Our target was a bacterial four helix bundle protein: MAKNYENLNIWKKSIDFASFIYRTTKNFPREEFYGLVSQIRRAVVSISSNIAEGAGRGSKKEFSRFISIASGSLNEVEGQLHIASNLDYIKKEDFEKVLELIKDRGSMLGGFQKFLKK

We began with this antibody Fv, its heavy and light chains each numbered sequentially: VH: QVQLVQSGAEVKKPGASVKVSCKASGYTFTSYVINWMRQAPGQGLEWMGWISKEYDRITYADKFQGRVTFTLDTSISTAYMELSRLRSDDTAVYYCARDDEDTGTAFAYWGQGTLVTVSS VL: DVVMTQSPLSLPVTLGQPASISCRSSQSALSPTGKNFLHWYLQKPGQSPQLLIYLASNRASGVPDRFSGSGSGTDFTLKISRVEAEDVGVYYCMQLSGSTFTFGQGTKLEIK

Every structure and binding outcome here was predicted by computer rather than measured.

## Candidate 1

We opened with heavy p.Tyr55Pro, light p.Ser31Leu and light p.Phe37Leu. Heavy Tyr55 had rested against target Phe33, Val37 and Arg41, hydrogen-bonding to the Phe33 backbone. Light Phe37 had leaned on target Glu31, which light Ser31 only grazed.

Given these mutations, the candidate was expected to fall far short of the parent sequence in binding. No reliable pose emerged, though losing two aromatic contacts was a plausible cause.

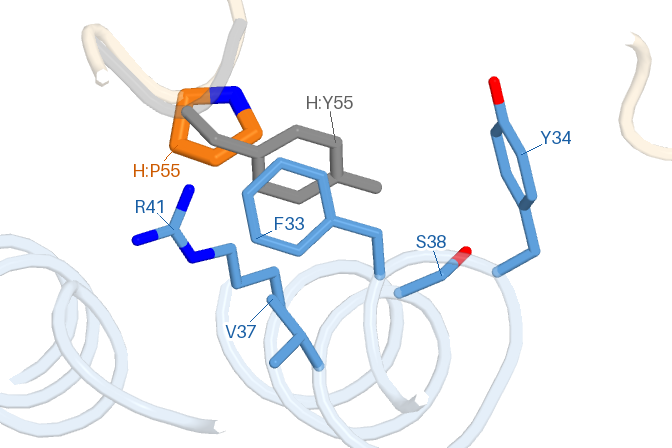
Heavy p.Tyr55Pro, with the old side chain gray, the new one orange, and target Phe33, Tyr34, Val37, Ser38 and Arg41 blue. Each close-up shows one of several predicted models, with close polar atoms joined by dashes; the discussion ignores those that don't recur across predictions.

## Candidate 2

Next came heavy p.Asn35Tyr, p.Arg57Tyr and p.Gly104Phe. Arg57 had touched target Phe33 and hydrogen-bonded to the target backbone at Lys26 and Phe28. Gly104 had made a backbone hydrogen bond to target Arg30, which Asn35 brushed.

Compared with the parent sequence, these mutations produced much looser predicted binding. The candidate could not be placed confidently; perhaps three new rings crowded the site.

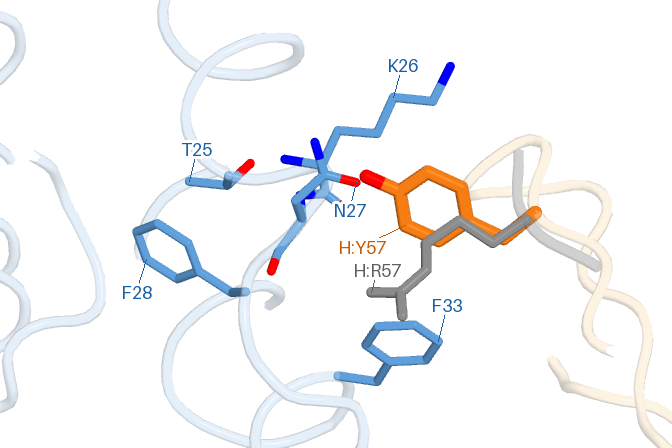
Heavy p.Arg57Tyr, overlaid on the parent's pose beside target Thr25, Lys26, Asn27, Phe28 and Phe33.

## Candidate 3

Heavy p.Ser31Val and light p.Thr33Ser took us to the rim. The serine had skimmed target Tyr34, and the threonine target Glu32 and Leu87.

This pair left predicted binding about unchanged, and we kept the parent sequence. The new valine still skimmed target Tyr34, and the new serine Glu32. Such faint contacts probably contributed little either way.

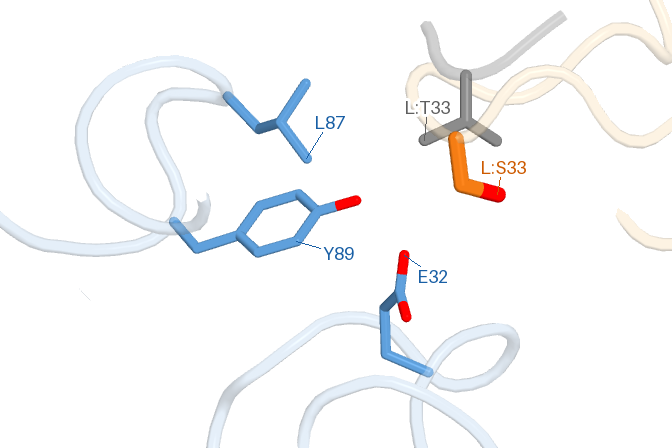
Light p.Thr33Ser near target Glu32, Leu87 and Tyr89.

## Candidate 4

Here we had heavy p.Trp50Gln, heavy p.Asp100Leu and light p.Ser99Asp. Trp50 had pressed against target Arg30 and Phe33, while Asp100 just reached target Tyr34, and Ser99 target Arg30.

The expected effect on affinity was strongly detrimental. Without a trustworthy pose, we could suspect the loss of tryptophan's broad surface, but could not separate it from the other mutations.

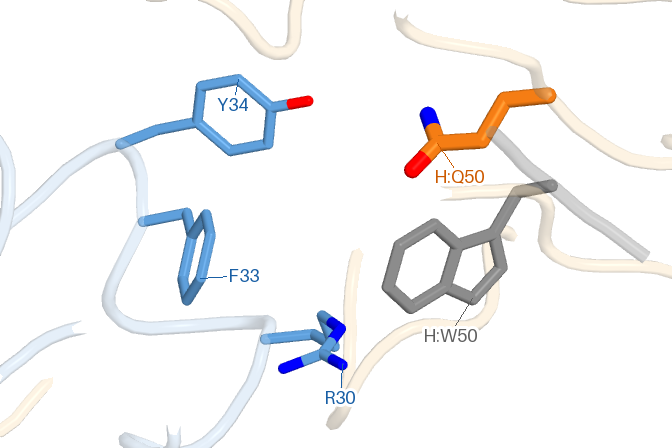
Heavy p.Trp50Gln with target Arg30, Phe33 and Tyr34.

## Candidate 5

This candidate combined heavy p.Thr30Asp, heavy p.Glu101Tyr and light p.Phe37Tyr. Thr30 had no lasting partner, Glu101 had grazed target Tyr34, and Phe37 had lain against target Glu31.

What emerged was a looser predicted binder than the parent sequence. Its placement was uncertain, so the contacts offered no explanation.

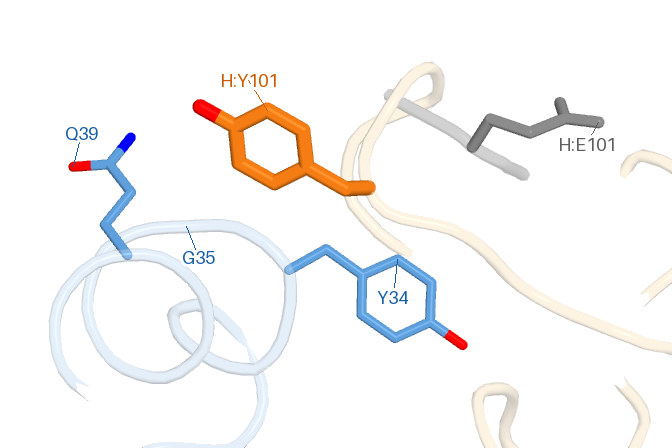
Heavy p.Glu101Tyr, superimposed on the parent's pose near target Tyr34, Gly35 and Gln39.

## Candidate 6

We turned to heavy p.Tyr32Phe and p.Arg57Ile. Tyr32 had sat against target Tyr34, while Arg57 had touched target Phe33 and held the nearby backbone.

With these mutations, the candidate was expected to bind less well than the parent sequence. Phe32 kept its contact, and Ile57 met only target Lys26. Elsewhere, heavy Val33 lost its packing against target Phe33, as did heavy Asp56 against target Lys26. Branched isoleucine may have unsettled its neighbours, though neither mutation was tested alone.

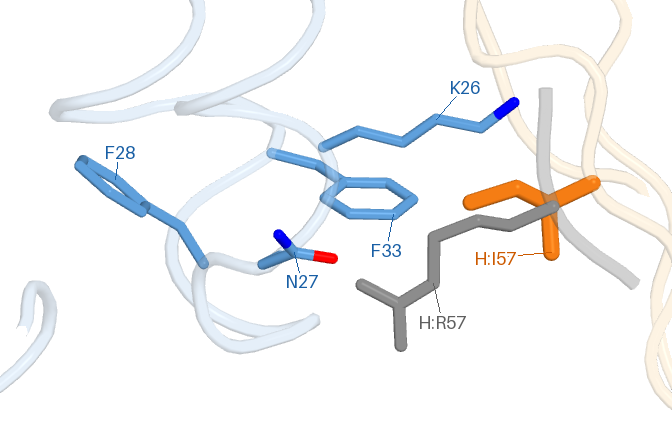
Heavy p.Arg57Ile beside target Lys26, Asn27, Phe28 and Phe33.

## Candidate 7

Then came heavy p.Val33Phe, p.Tyr55Asp and p.Gly104Tyr. Val33 had contacted target Arg30 and Phe33, with a backbone hydrogen bond to Tyr34. Tyr55 had covered target Phe33, Val37 and Arg41, and Gly104 had bonded to target Arg30.

Together, they weakened predicted binding, and no dependable structure resulted. A charge facing a greasy patch, or extra bulk in tight spaces, could have been responsible.

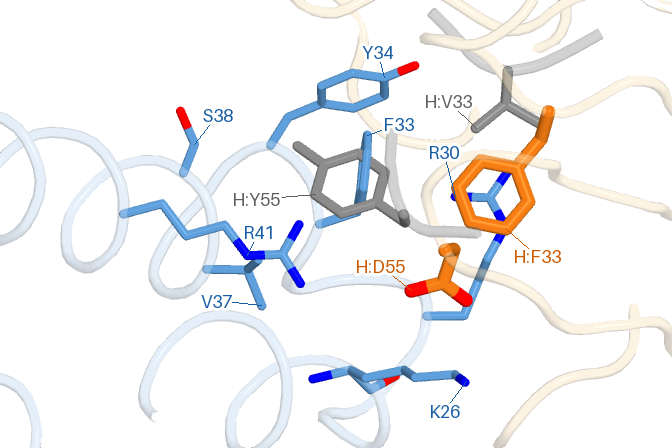
Heavy p.Tyr55Asp and p.Val33Phe among target Lys26, Arg30, Phe33, Tyr34, Val37, Ser38 and Arg41.

## Candidate 8

Heavy p.Asp99Val and p.Gly104Leu both fell in CDR-H3. Asp99 had touched target Tyr34 and formed a salt bridge with target Arg30, also the glycine's hydrogen-bond partner.

Relative to the parent sequence, the pair gave far looser computed binding. The pose was unresolved, but hydrophobic side chains probably made poor company for that charged arginine.

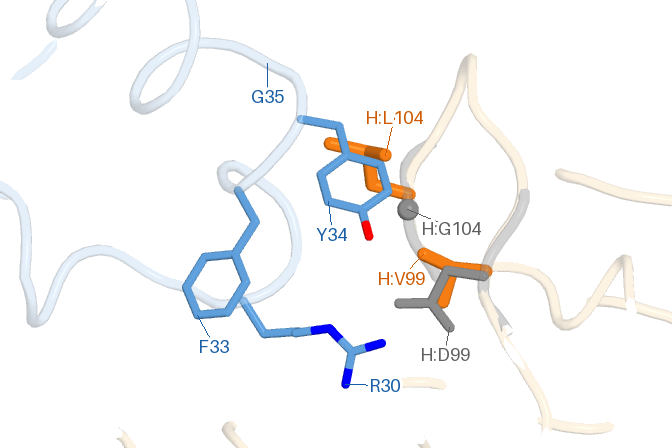
Heavy p.Gly104Leu and p.Asp99Val, overlaid on the parent's pose with target Arg30, Phe33, Tyr34 and Gly35.

## Candidate 9

Now we had heavy p.Asp99Glu, light p.Thr33Ser and light p.Ser99Asp. Heavy Asp99 had bridged to target Arg30 and touched Tyr34. Light Thr33 had brushed target Glu32 and Leu87, and light Ser99 target Arg30.

The predicted effect on affinity was beneficial, and this became the parent sequence. Heavy Glu99 kept both contacts and added a hydrogen bond to target Tyr34. Light Ser33 and Asp99 merely skimmed target Glu32 and Arg30, respectively. Glutamate's longer reach offered a plausible explanation, but the gain belonged to all three mutations together.

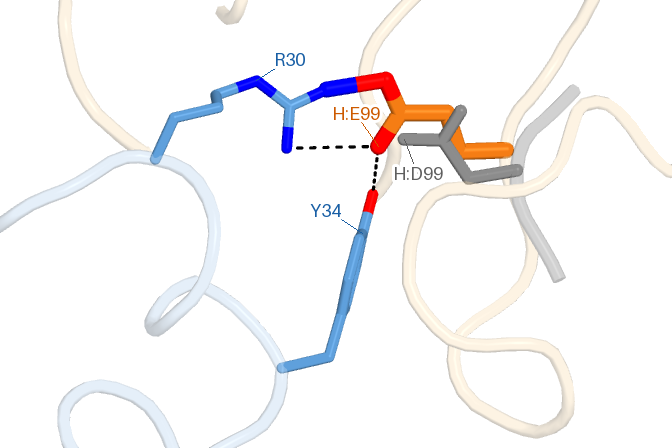
Heavy p.Asp99Glu with target Arg30 and Tyr34.

## Candidate 10

Heavy p.Glu99Pro came alone, replacing the glutamate that engaged target Arg30 and Tyr34.

The result was a far looser predicted binder than the parent sequence, with no credible pose. Proline could supply neither the salt bridge nor the side-chain hydrogen bond, and may also have bent the loop.

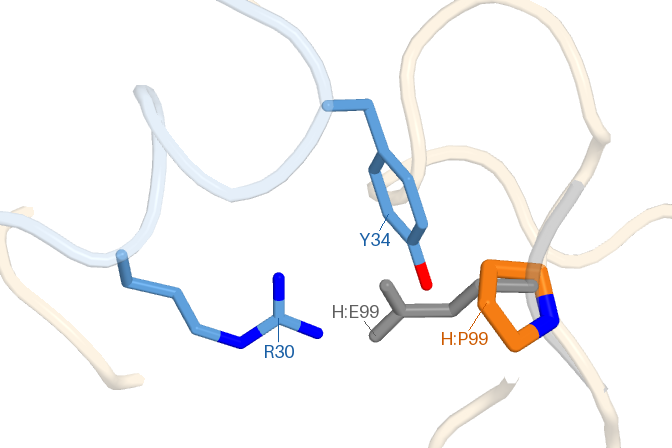
Heavy p.Glu99Pro, superimposed on the parent's pose beside target Arg30 and Tyr34.

## Candidate 11

Heavy p.Tyr55Phe and p.Arg57Gln returned us to CDR-H2. Tyr55 had covered target Phe33, Val37 and Arg41, and Arg57 had touched target Phe33. They had hydrogen-bonded to the target backbone at Phe33 and Lys26, respectively.

Given this pair, the candidate was expected to surpass the parent sequence in binding, and took its place. Phe55 nestled against target Phe33, Tyr34 and Val37, while Gln57 hardly reached Phe33. Both hydrogen bonds disappeared, as did heavy Val33's packing against target Arg30. Perhaps a better hydrophobic fit outweighed those losses, although we could not credit either mutation alone.

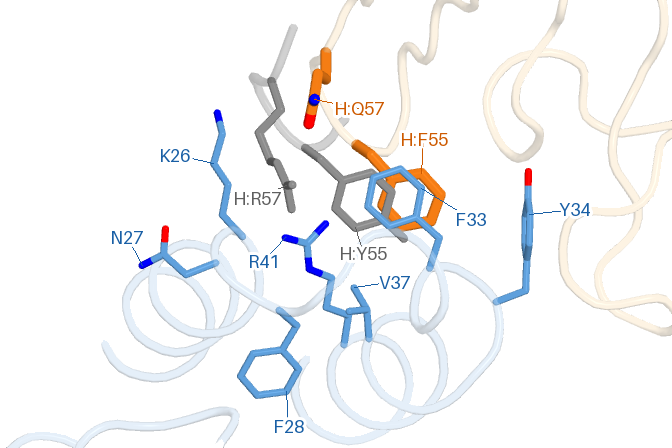
Heavy p.Tyr55Phe and p.Arg57Gln among target Lys26, Asn27, Phe28, Phe33, Tyr34, Val37 and Arg41.

## Candidate 12

This candidate carried heavy p.Phe55Trp, heavy p.Thr105Met and light p.Ser33Tyr. Phe55 had occupied that same patch. Thr105 had grazed target Arg30 and Glu31, and Ser33 target Glu32, Leu87 and Tyr89.

Set against the parent sequence, these mutations produced much looser modelled binding. The new contacts were uncertain, but all three side chains had grown, suggesting overcrowding.

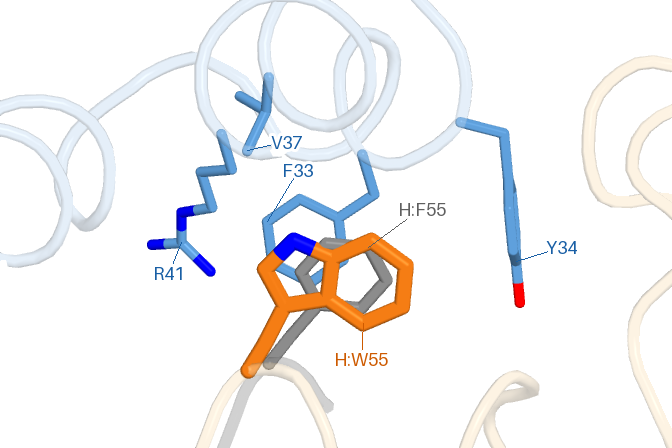
Heavy p.Phe55Trp beside target Phe33, Tyr34, Val37 and Arg41.

## Candidate 13

Next were heavy p.Asp56Leu and light p.Ser33Asp. Asp56 had formed a salt bridge with target Lys26, and Ser33 had lightly touched target Glu32, Leu87 and Tyr89.

The pair weakened predicted binding. Leu56 scarcely met the lysine, while Asp33 put a negative charge close to target Glu32. Lost attraction and new repulsion may both have contributed.

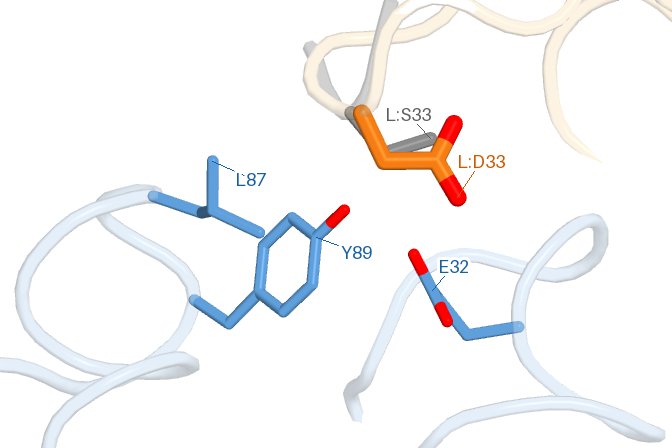
Light p.Ser33Asp near target Glu32, Leu87 and Tyr89.

## Candidate 14

Heavy p.Glu54Asp shortened an acidic side chain in CDR-H2. Glu54 had originally made a backbone hydrogen bond to target Arg41, but by now only brushed that residue and target Tyr22.

The expected effect on affinity was beneficial, and the mutation was kept. Asp54 retained just a glancing contact with target Arg41, so the contacts did not explain the gain.

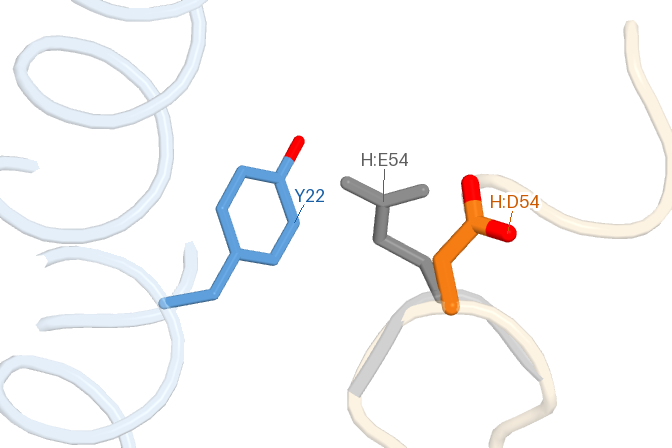
Heavy p.Glu54Asp with target Tyr22.

## The design and its lessons

Candidate 14 was the best overall, carrying heavy p.Glu54Asp, p.Tyr55Phe, p.Arg57Gln and p.Asp99Glu, with light p.Thr33Ser and p.Ser99Asp. It was predicted to bind far better than our starting antibody, with moderate confidence in the modelled interface.

Its sequence was: VH: QVQLVQSGAEVKKPGASVKVSCKASGYTFTSYVINWMRQAPGQGLEWMGWISKDFDQITYADKFQGRVTFTLDTSISTAYMELSRLRSDDTAVYYCAREDEDTGTAFAYWGQGTLVTVSS VL: DVVMTQSPLSLPVTLGQPASISCRSSQSALSPSGKNFLHWYLQKPGQSPQLLIYLASNRASGVPDRFSGSGSGTDFTLKISRVEAEDVGVYYCMQLSGDTFTFGQGTKLEIK

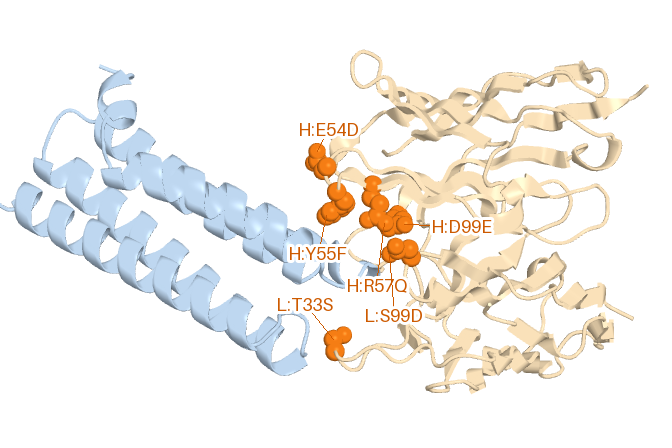
The whole final complex, with the target pale blue, the binder pale orange, and side chains that differ from the start as orange spheres.

So what did this target want? Around target Arg30, the predictions favored an acid at heavy 99, with glutamate also hydrogen-bonding to target Tyr34, and packing from heavy Trp50, light Leu96 and light Phe101. Over target Phe33, Tyr34 and Val37, they favored a largely hydrophobic cover of heavy Tyr32, Val33, Trp50 and Phe55. Toward the edges, they favored heavy Asp56 opposite target Lys26, light Phe37 against target Glu31, and the shorter acid at heavy 54.

The predictions argued directly against proline at heavy 99. More tentatively, because those mutations came in groups, they argued against bulk at heavy 33 or 104, proline, aspartate or tryptophan at heavy 55, and an acid at light 33 facing target Glu32. Overall, they favored snug aromatic packing, with acids placed to meet the target's positive charges.